The target is a PTS sugar transporter from Actinomycetes, or possibly one domain of it: MATKAEKIVAGLGGIDNIEEVEGCITRLRTEVNDPELVDEAALKAAGAHGVVRMGTAVQVVIGTDADPIAAEIEDMM

The starting binder is an antibody Fv: VH: QVQLVQSGAEVKKPGASVKVSCKAFGYTSTTRKIHWVRQAPGQGLEWVGWIDLNNGKTNYAQKFQGRVTMTRDTSISTAYMELSRLRSDDTAVYYCARFRFLDQPIVIWGQGTMVTVSS VL: DIQMTQSPSSVSASVGDRVTIACRASESISDRLNWYQQRPGKAPQLLIYAASNLGSGVPSRFSGSGSGTDFTLTINSLQPEDFATYYCQQKYSTRSTFGGGTKLEIK

Predicted structure:
């Protein structure tokens, strides 16, 4: 059974697509290698309220669990 | 604090290949991309590509597709850039660099490696 | 690849002058633009990131502005140590590219 963090990683195109991640209040702020691999529908299914993209910069609005989820993702990296 | 230390200067003839190394000191397991940027004498900065030290994925500038190969050795935290079929206009200082822009930016450059291509 | 065009290629100015350097992207890059200073014989150093944010330790006489395709770097009250070459860089694409540079000469 996939955790919320694992589902978000999949929606960001997999762990190898994530260069940087940090939690910022209700957002996961990320840098990704290939933004074309980001699946917004999958991120929303994983609990994201929104996805903001500016080239390789991708923010995922997920709620107050942003910091613990960022820590889980960092552990995978 | 991360430091990037590059291999020494190289002199090559046209048609040869060169392989430049870039060793990272002070790295944590989360360090990802090493970028390569070159600068011909008296000229501007030219991005060559990057390699992800964790998974070995690469991305090269269009100009260098087919001539550049980037590799890494994770056991010694070292990235390599190899440029083949050298021409005189490949004469340049080759830098490795780490760019982190999320939150507070970190920009670290190696000392540069002069590659001279001459007959 | 996204092309970055800088103008002018060089500029001469006196200490105390205000200098403006331009950088134009071949397509919109939002605010994903950095400025670097490179002194002779040295590696480049970050001045401005995300178009307008000062890098660590950068004097307040430096400022950046712009979004989309057109960006500027401004130096208010030019100092002798500002003699250098300045480069813009886009970080919108994973295939990052630099402008051609602007050499600032102090009269």

Residues are numbered sequentially along each chain, not by an antibody scheme. The target site is largely acidic, with Glu19, Glu20, Glu22 and Glu31 on strands and Asp16 in a helix. The heavy chain covers much of this surface along with target Asn33, while the light chain meets target Glu31 and the stretch from Met54 to Ala57. Every structure and every effect on binding described here is computed rather than measured.

What happens with heavy-chain F99N, in CDR-H3? It is predicted to weaken binding greatly. Phe99 only grazes target Glu19 and Glu20, yet with asparagine the antibody cannot be placed reliably on the target. Such faint contacts do not explain the loss, though the ring may support the shape of its loop. The starting design remains the reference, the best so far, on which each new design is built.

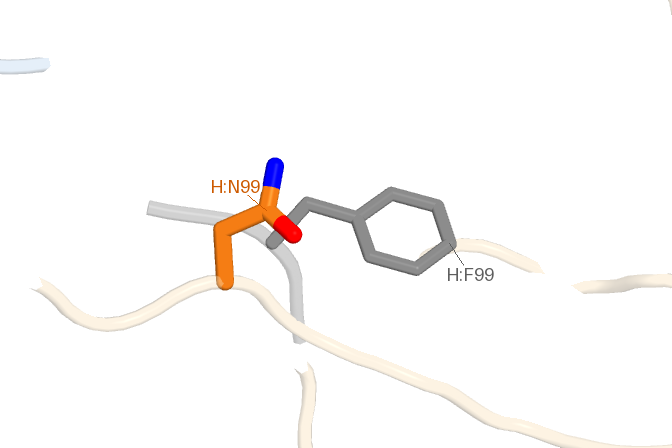
Heavy-chain F99N is laid onto the earlier pose, with the old side chain gray and the new one orange; target residues, blue in other close-ups, are too distant to be drawn. These views use one predicted model apiece and draw its polar contacts as dashes; only those that persist from model to model count as bonds in the text.

How does light-chain Y92S, in CDR-L3, fare? It ranks far lower than the reference. Tyr92 rests against target Met54 and Gly55 and shares a backbone hydrogen bond with Thr56, whereas the serine design has no dependable pose. Serine has the same backbone groups, so the missing aromatic surface is the likelier cause.

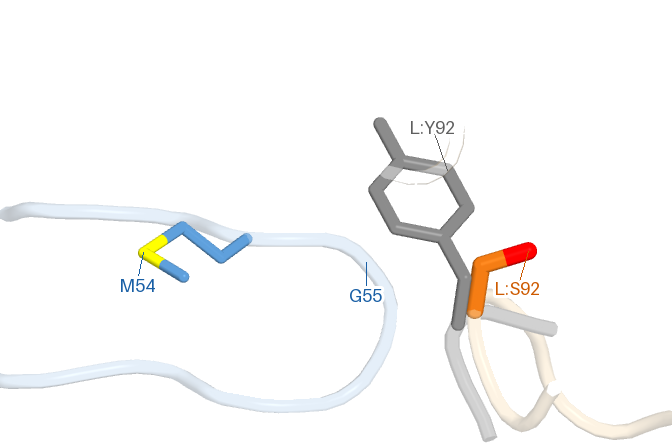
Light-chain Y92S is laid onto the earlier pose beside target Met54 and Gly55.

Does heavy-chain N55H, in CDR-H2, make a difference? It is predicted to be tolerated, without gain. Asn55 hydrogen-bonds to target Asp16; histidine lies against that residue and bonds to its backbone and to target Asn33. Heavy-chain Arg98 also gains salt bridges to target Glu19 and Glu20. Extra contacts need not add up to a better design, and Asn55 stays.

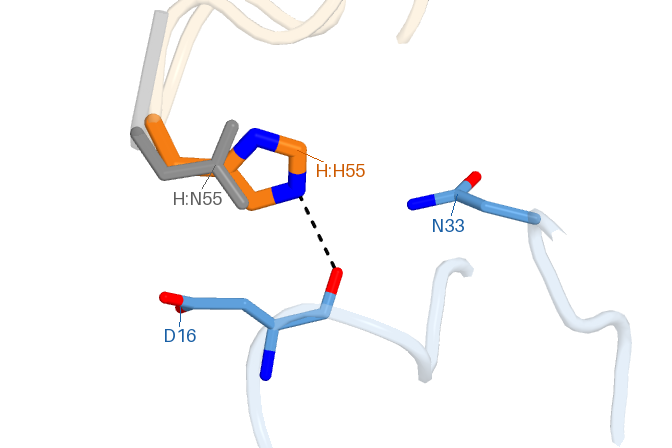
Heavy-chain N55H is shown with target Asp16 and Asn33.

What about light-chain S30Y, in CDR-L1? It ranks about level with the reference and is not kept. Serine and tyrosine both touch target Met54, and the larger side chain finds no new partner.

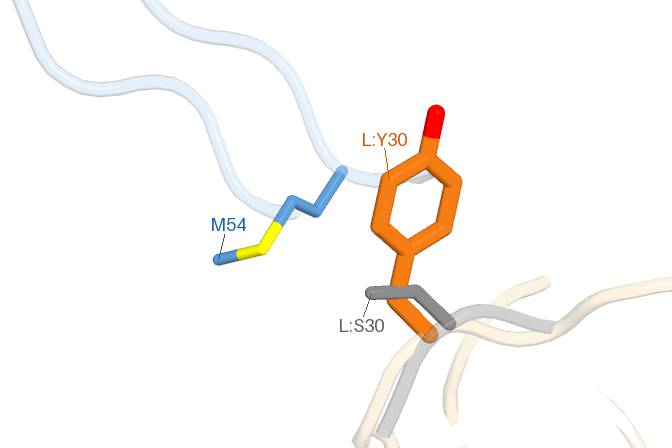
Light-chain S30Y appears beside target Met54.

What does heavy-chain K33F do in CDR-H1? The modelled interface deteriorates sharply. Lys33 lies against target Glu19, forms a salt bridge with it and hydrogen-bonds to Asn33; with phenylalanine, no convincing complex emerges. A bulky ring that lacks hydrogen-bonding groups probably suits these polar neighbours poorly.

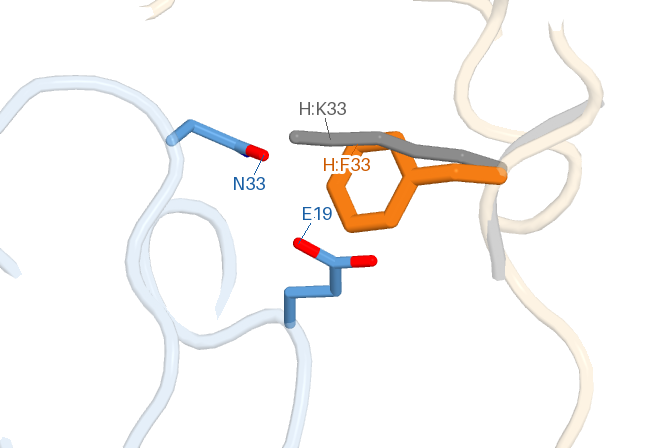
Heavy-chain K33F is drawn with target Glu19 and Asn33.

What follows when light-chain R32D reverses a charge in CDR-L1? Predicted binding is essentially unchanged. Arginine forms a salt bridge with target Glu31, hydrogen-bonds to Thr56 and touches Met54 and Ala57, while aspartate simply rests on Thr56. The pose shifts, however. Heavy-chain Arg32 and Arg98 pick up target Glu20, and the backbone of heavy-chain Phe101 bonds to target Glu31. Meanwhile, heavy-chain Lys33 loses its bond to target Asn33, and heavy-chain Arg100 lets go of Glu20. Gains and losses seem to cancel, and the reference stands.

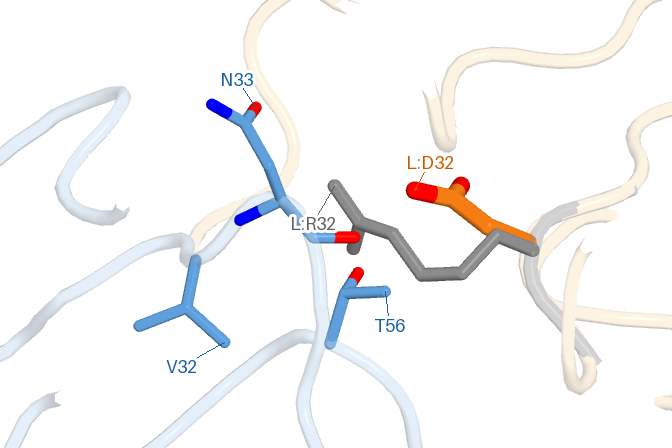
Light-chain R32D is shown with target Val32, Asn33 and Thr56, the old binder laid onto the new pose.

And a charge reversal in CDR-H1, heavy-chain R32E? This is predicted to weaken binding. The arginine sits against target Glu19 and Met77, and the glutamate design cannot be positioned with confidence. Repulsion from the acidic site may add to the cost of losing arginine's contacts.

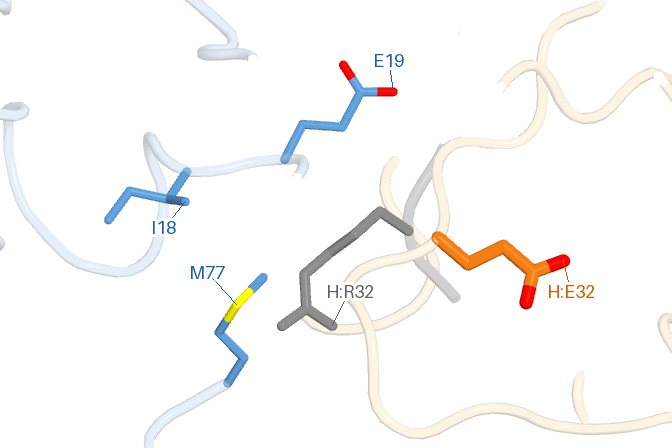
Heavy-chain R32E appears with target Ile18, Glu19 and Met77.

What comes of removing a CDR-H2 side chain through heavy-chain D52G? The mutation is predicted to be severely damaging. Asp52 only brushes target Asn33, but the glycine design has no trustworthy pose. The contacts offer little explanation; perhaps glycine leaves the loop too flexible.

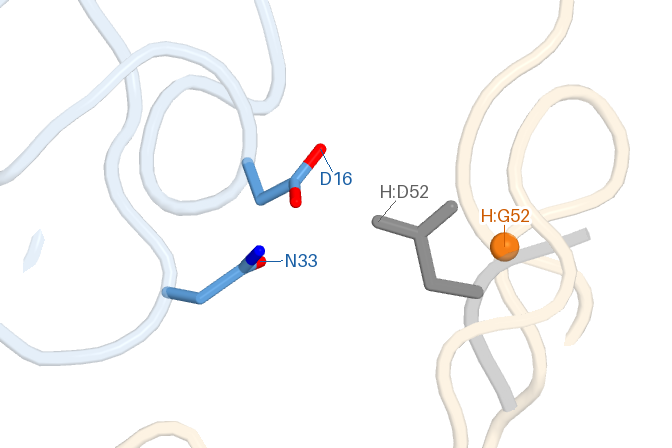
Heavy-chain D52G is shown near target Asp16 and Asn33.

How does a long, charged side chain do in light-chain Y92R? The design ranks far lower. Tyrosine's fit against target Met54 and Gly55, with its backbone bond to Thr56, again gives way to an uncertain placement. Since both serine and arginine fare badly, this patch appears to favor a broad aromatic face over either a small or a long polar group.

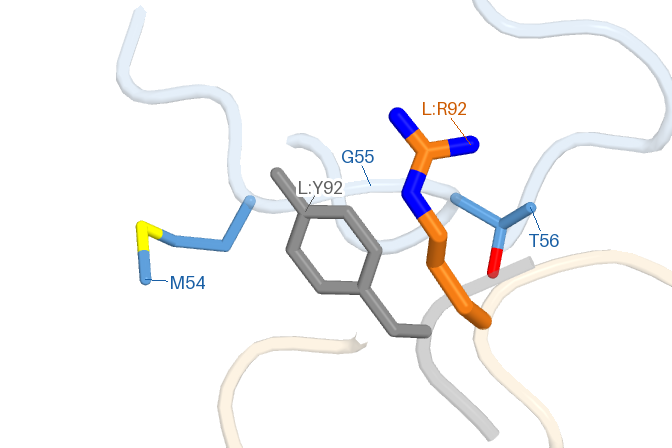
Light-chain Y92R is drawn with target Met54, Gly55 and Thr56.

Where does light-chain T94N, further along CDR-L3, rank? It comes out about the same as the reference. Threonine hardly reaches target Asn33 and Thr56, whereas asparagine hydrogen-bonds to the Asn33 backbone. That bond may do little more than replace one to water, and the mutation is not carried forward.

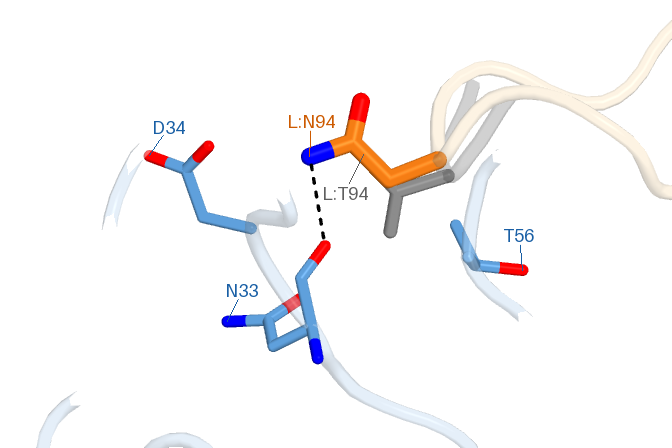
Light-chain T94N appears with target Asn33, Asp34 and Thr56.

What is the effect of heavy-chain D103R, in CDR-H3? It is predicted to strengthen binding. Asp103 presses against target Glu22, bringing negative charges together. Arginine keeps the packing without that conflict, so relief of repulsion is the likely benefit. This design becomes the reference.

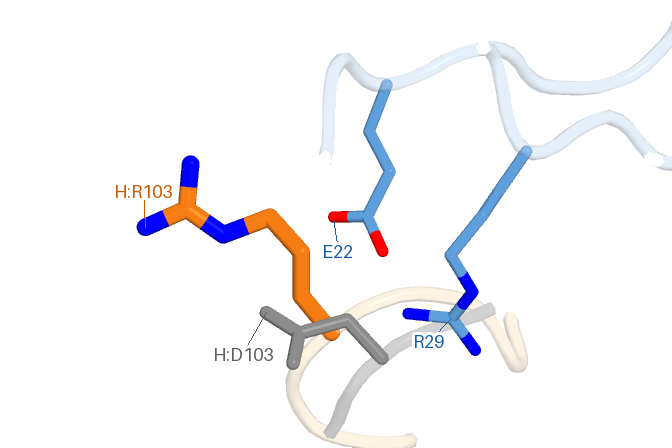
Heavy-chain D103R is shown with target Glu22 and Arg29.

What happens when heavy-chain K33Q is added? The modelled interface improves. Glutamine gives up lysine's salt bridge to target Glu19 but still lies against that residue, now bonds to it through its own backbone, and retains the hydrogen bond to target Asn33. Heavy-chain Asp52 also gains a bond to Asn33. Taken with the phenylalanine result, this suggests that the position needs a flexible hydrogen-bonding side chain more than a charge. The reference now carries heavy-chain K33Q/D103R.

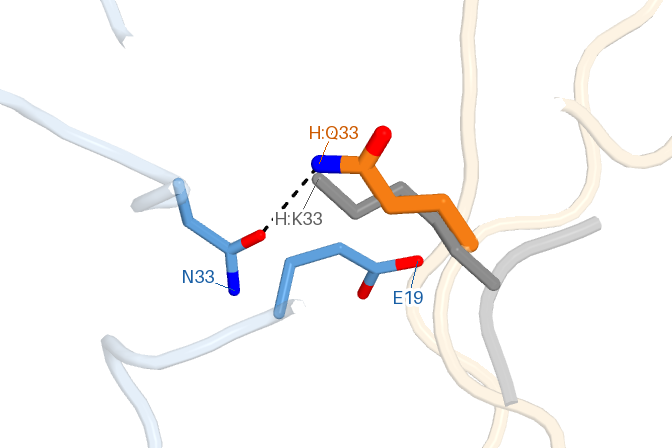
Heavy-chain K33Q is drawn beside target Glu19 and Asn33.

How much does it matter when heavy-chain D52N turns an acid into an amide? It is predicted to be highly advantageous. In the reference, Asp52 bonds to target Asn33 but sits near the like charge of Glu19. Asparagine keeps the bond, sheds the charge and adds a hydrogen bond to the backbone of target Asp16. CDR-H1 adjusts too: heavy-chain Thr30 meets target Met77, heavy-chain Thr31 meets target Glu19, and heavy-chain Arg32 trades a bond to the Asp16 backbone for one from its own backbone to Glu19. Glycine also removed the charge, albeit in the starting design, so the gain probably depends on keeping a short polar side chain as well. The mutation joins the reference.

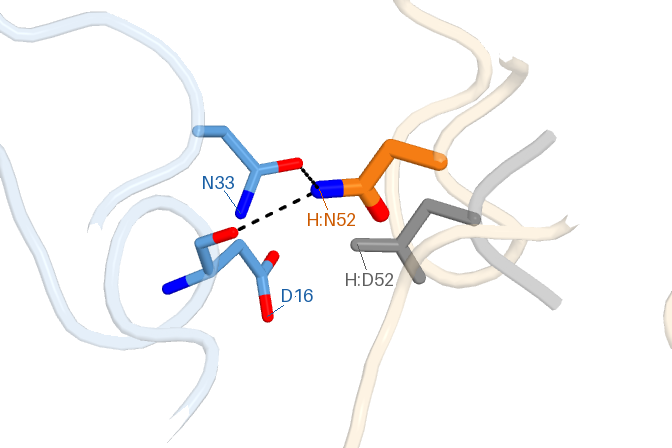
Heavy-chain D52N appears with target Asp16 and Asn33.

What does a hydrophobic side chain bring in heavy-chain R32L? It is predicted to weaken binding greatly. By now Arg32 hydrogen-bonds to the backbones of target Ile15 and Ile18, forms a salt bridge with Asp16, bonds through its backbone to Glu19 and leans on Met77. Leucine merely skims Glu19. Heavy-chain Gln33 also loses its packing against target Glu19 and Asn33, and a new salt bridge from heavy-chain Arg98 to Glu19 does not compensate. Leucine, like glutamate, lacks arginine's reach, positive charge and side-chain donors, which plausibly explains both results. Arg32 stays.

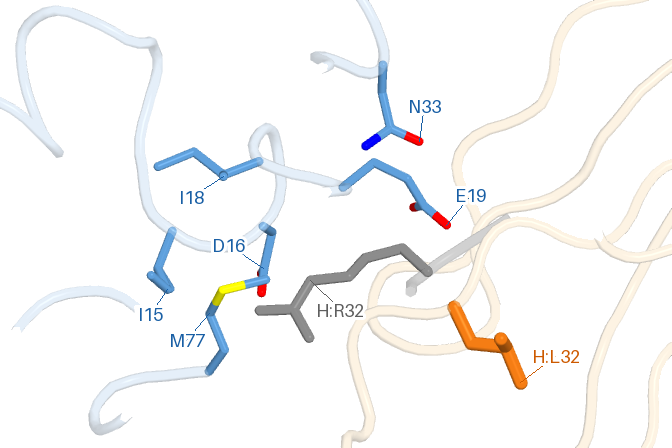
Heavy-chain R32L is shown with target Ile15, Asp16, Ile18, Glu19, Asn33 and Met77.

And a hydrophobic side chain in light-chain S30I? It is predicted to be tolerated but no better, leaving the reference as it is. Isoleucine touches target Met54 as serine and tyrosine do, suggesting that this contact cares little about the side chain.

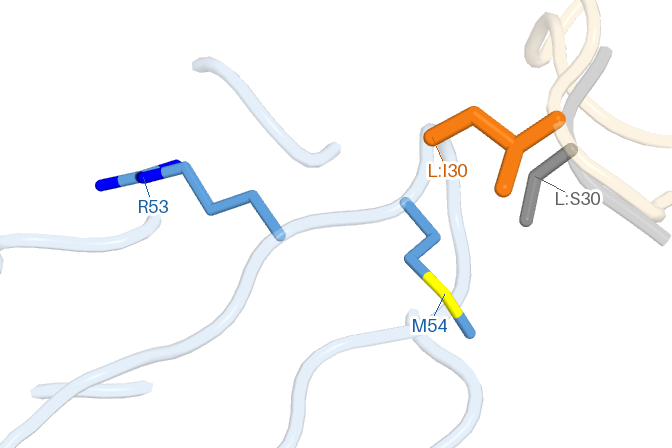
Light-chain S30I is drawn with target Arg53 and Met54.

The best design overall carries heavy-chain K33Q/D52N/D103R, ranks far higher than the start and has a confidently predicted interface: VH: QVQLVQSGAEVKKPGASVKVSCKAFGYTSTTRQIHWVRQAPGQGLEWVGWINLNNGKTNYAQKFQGRVTMTRDTSISTAYMELSRLRSDDTAVYYCARFRFLRQPIVIWGQGTMVTVSS VL: DIQMTQSPSSVSASVGDRVTIACRASESISDRLNWYQQRPGKAPQLLIYAASNLGSGVPSRFSGSGSGTDFTLTINSLQPEDFATYYCQQKYSTRSTFGGGTKLEIK

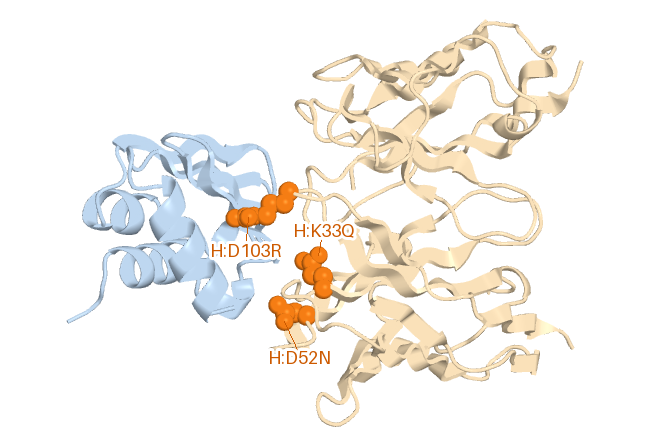
The final complex shows the target in pale blue and the binder in pale orange, with the side chains of heavy-chain K33Q/D52N/D103R as orange spheres.

What, then, does this target want from a binder? The predictions favor neutral amides and well-placed arginines facing its acidic surface. On the heavy chain, Arg32 reaches target Asp16 and the nearby backbone, while Gln33 and Asn52 hydrogen-bond around target Asp16, Glu19 and Asn33. Heavy-chain Arg103 lies on target Glu22 and, in the final model, forms a salt bridge with Glu74. Heavy-chain Leu102 spans the target's strands, though no mutation tests it. Aromatic rings are favored at light-chain 92, against target Met54 and Gly55, and at heavy-chain 99, possibly for loop support. Heavy-chain 55 and light-chain 30, 32 and 94 accept the substitutions tried without predicted gain. The predictions argue against acidic side chains at heavy-chain 32, 52 and 103, against hydrophobic replacements at heavy-chain 32 and 33, and against glycine at heavy-chain 52.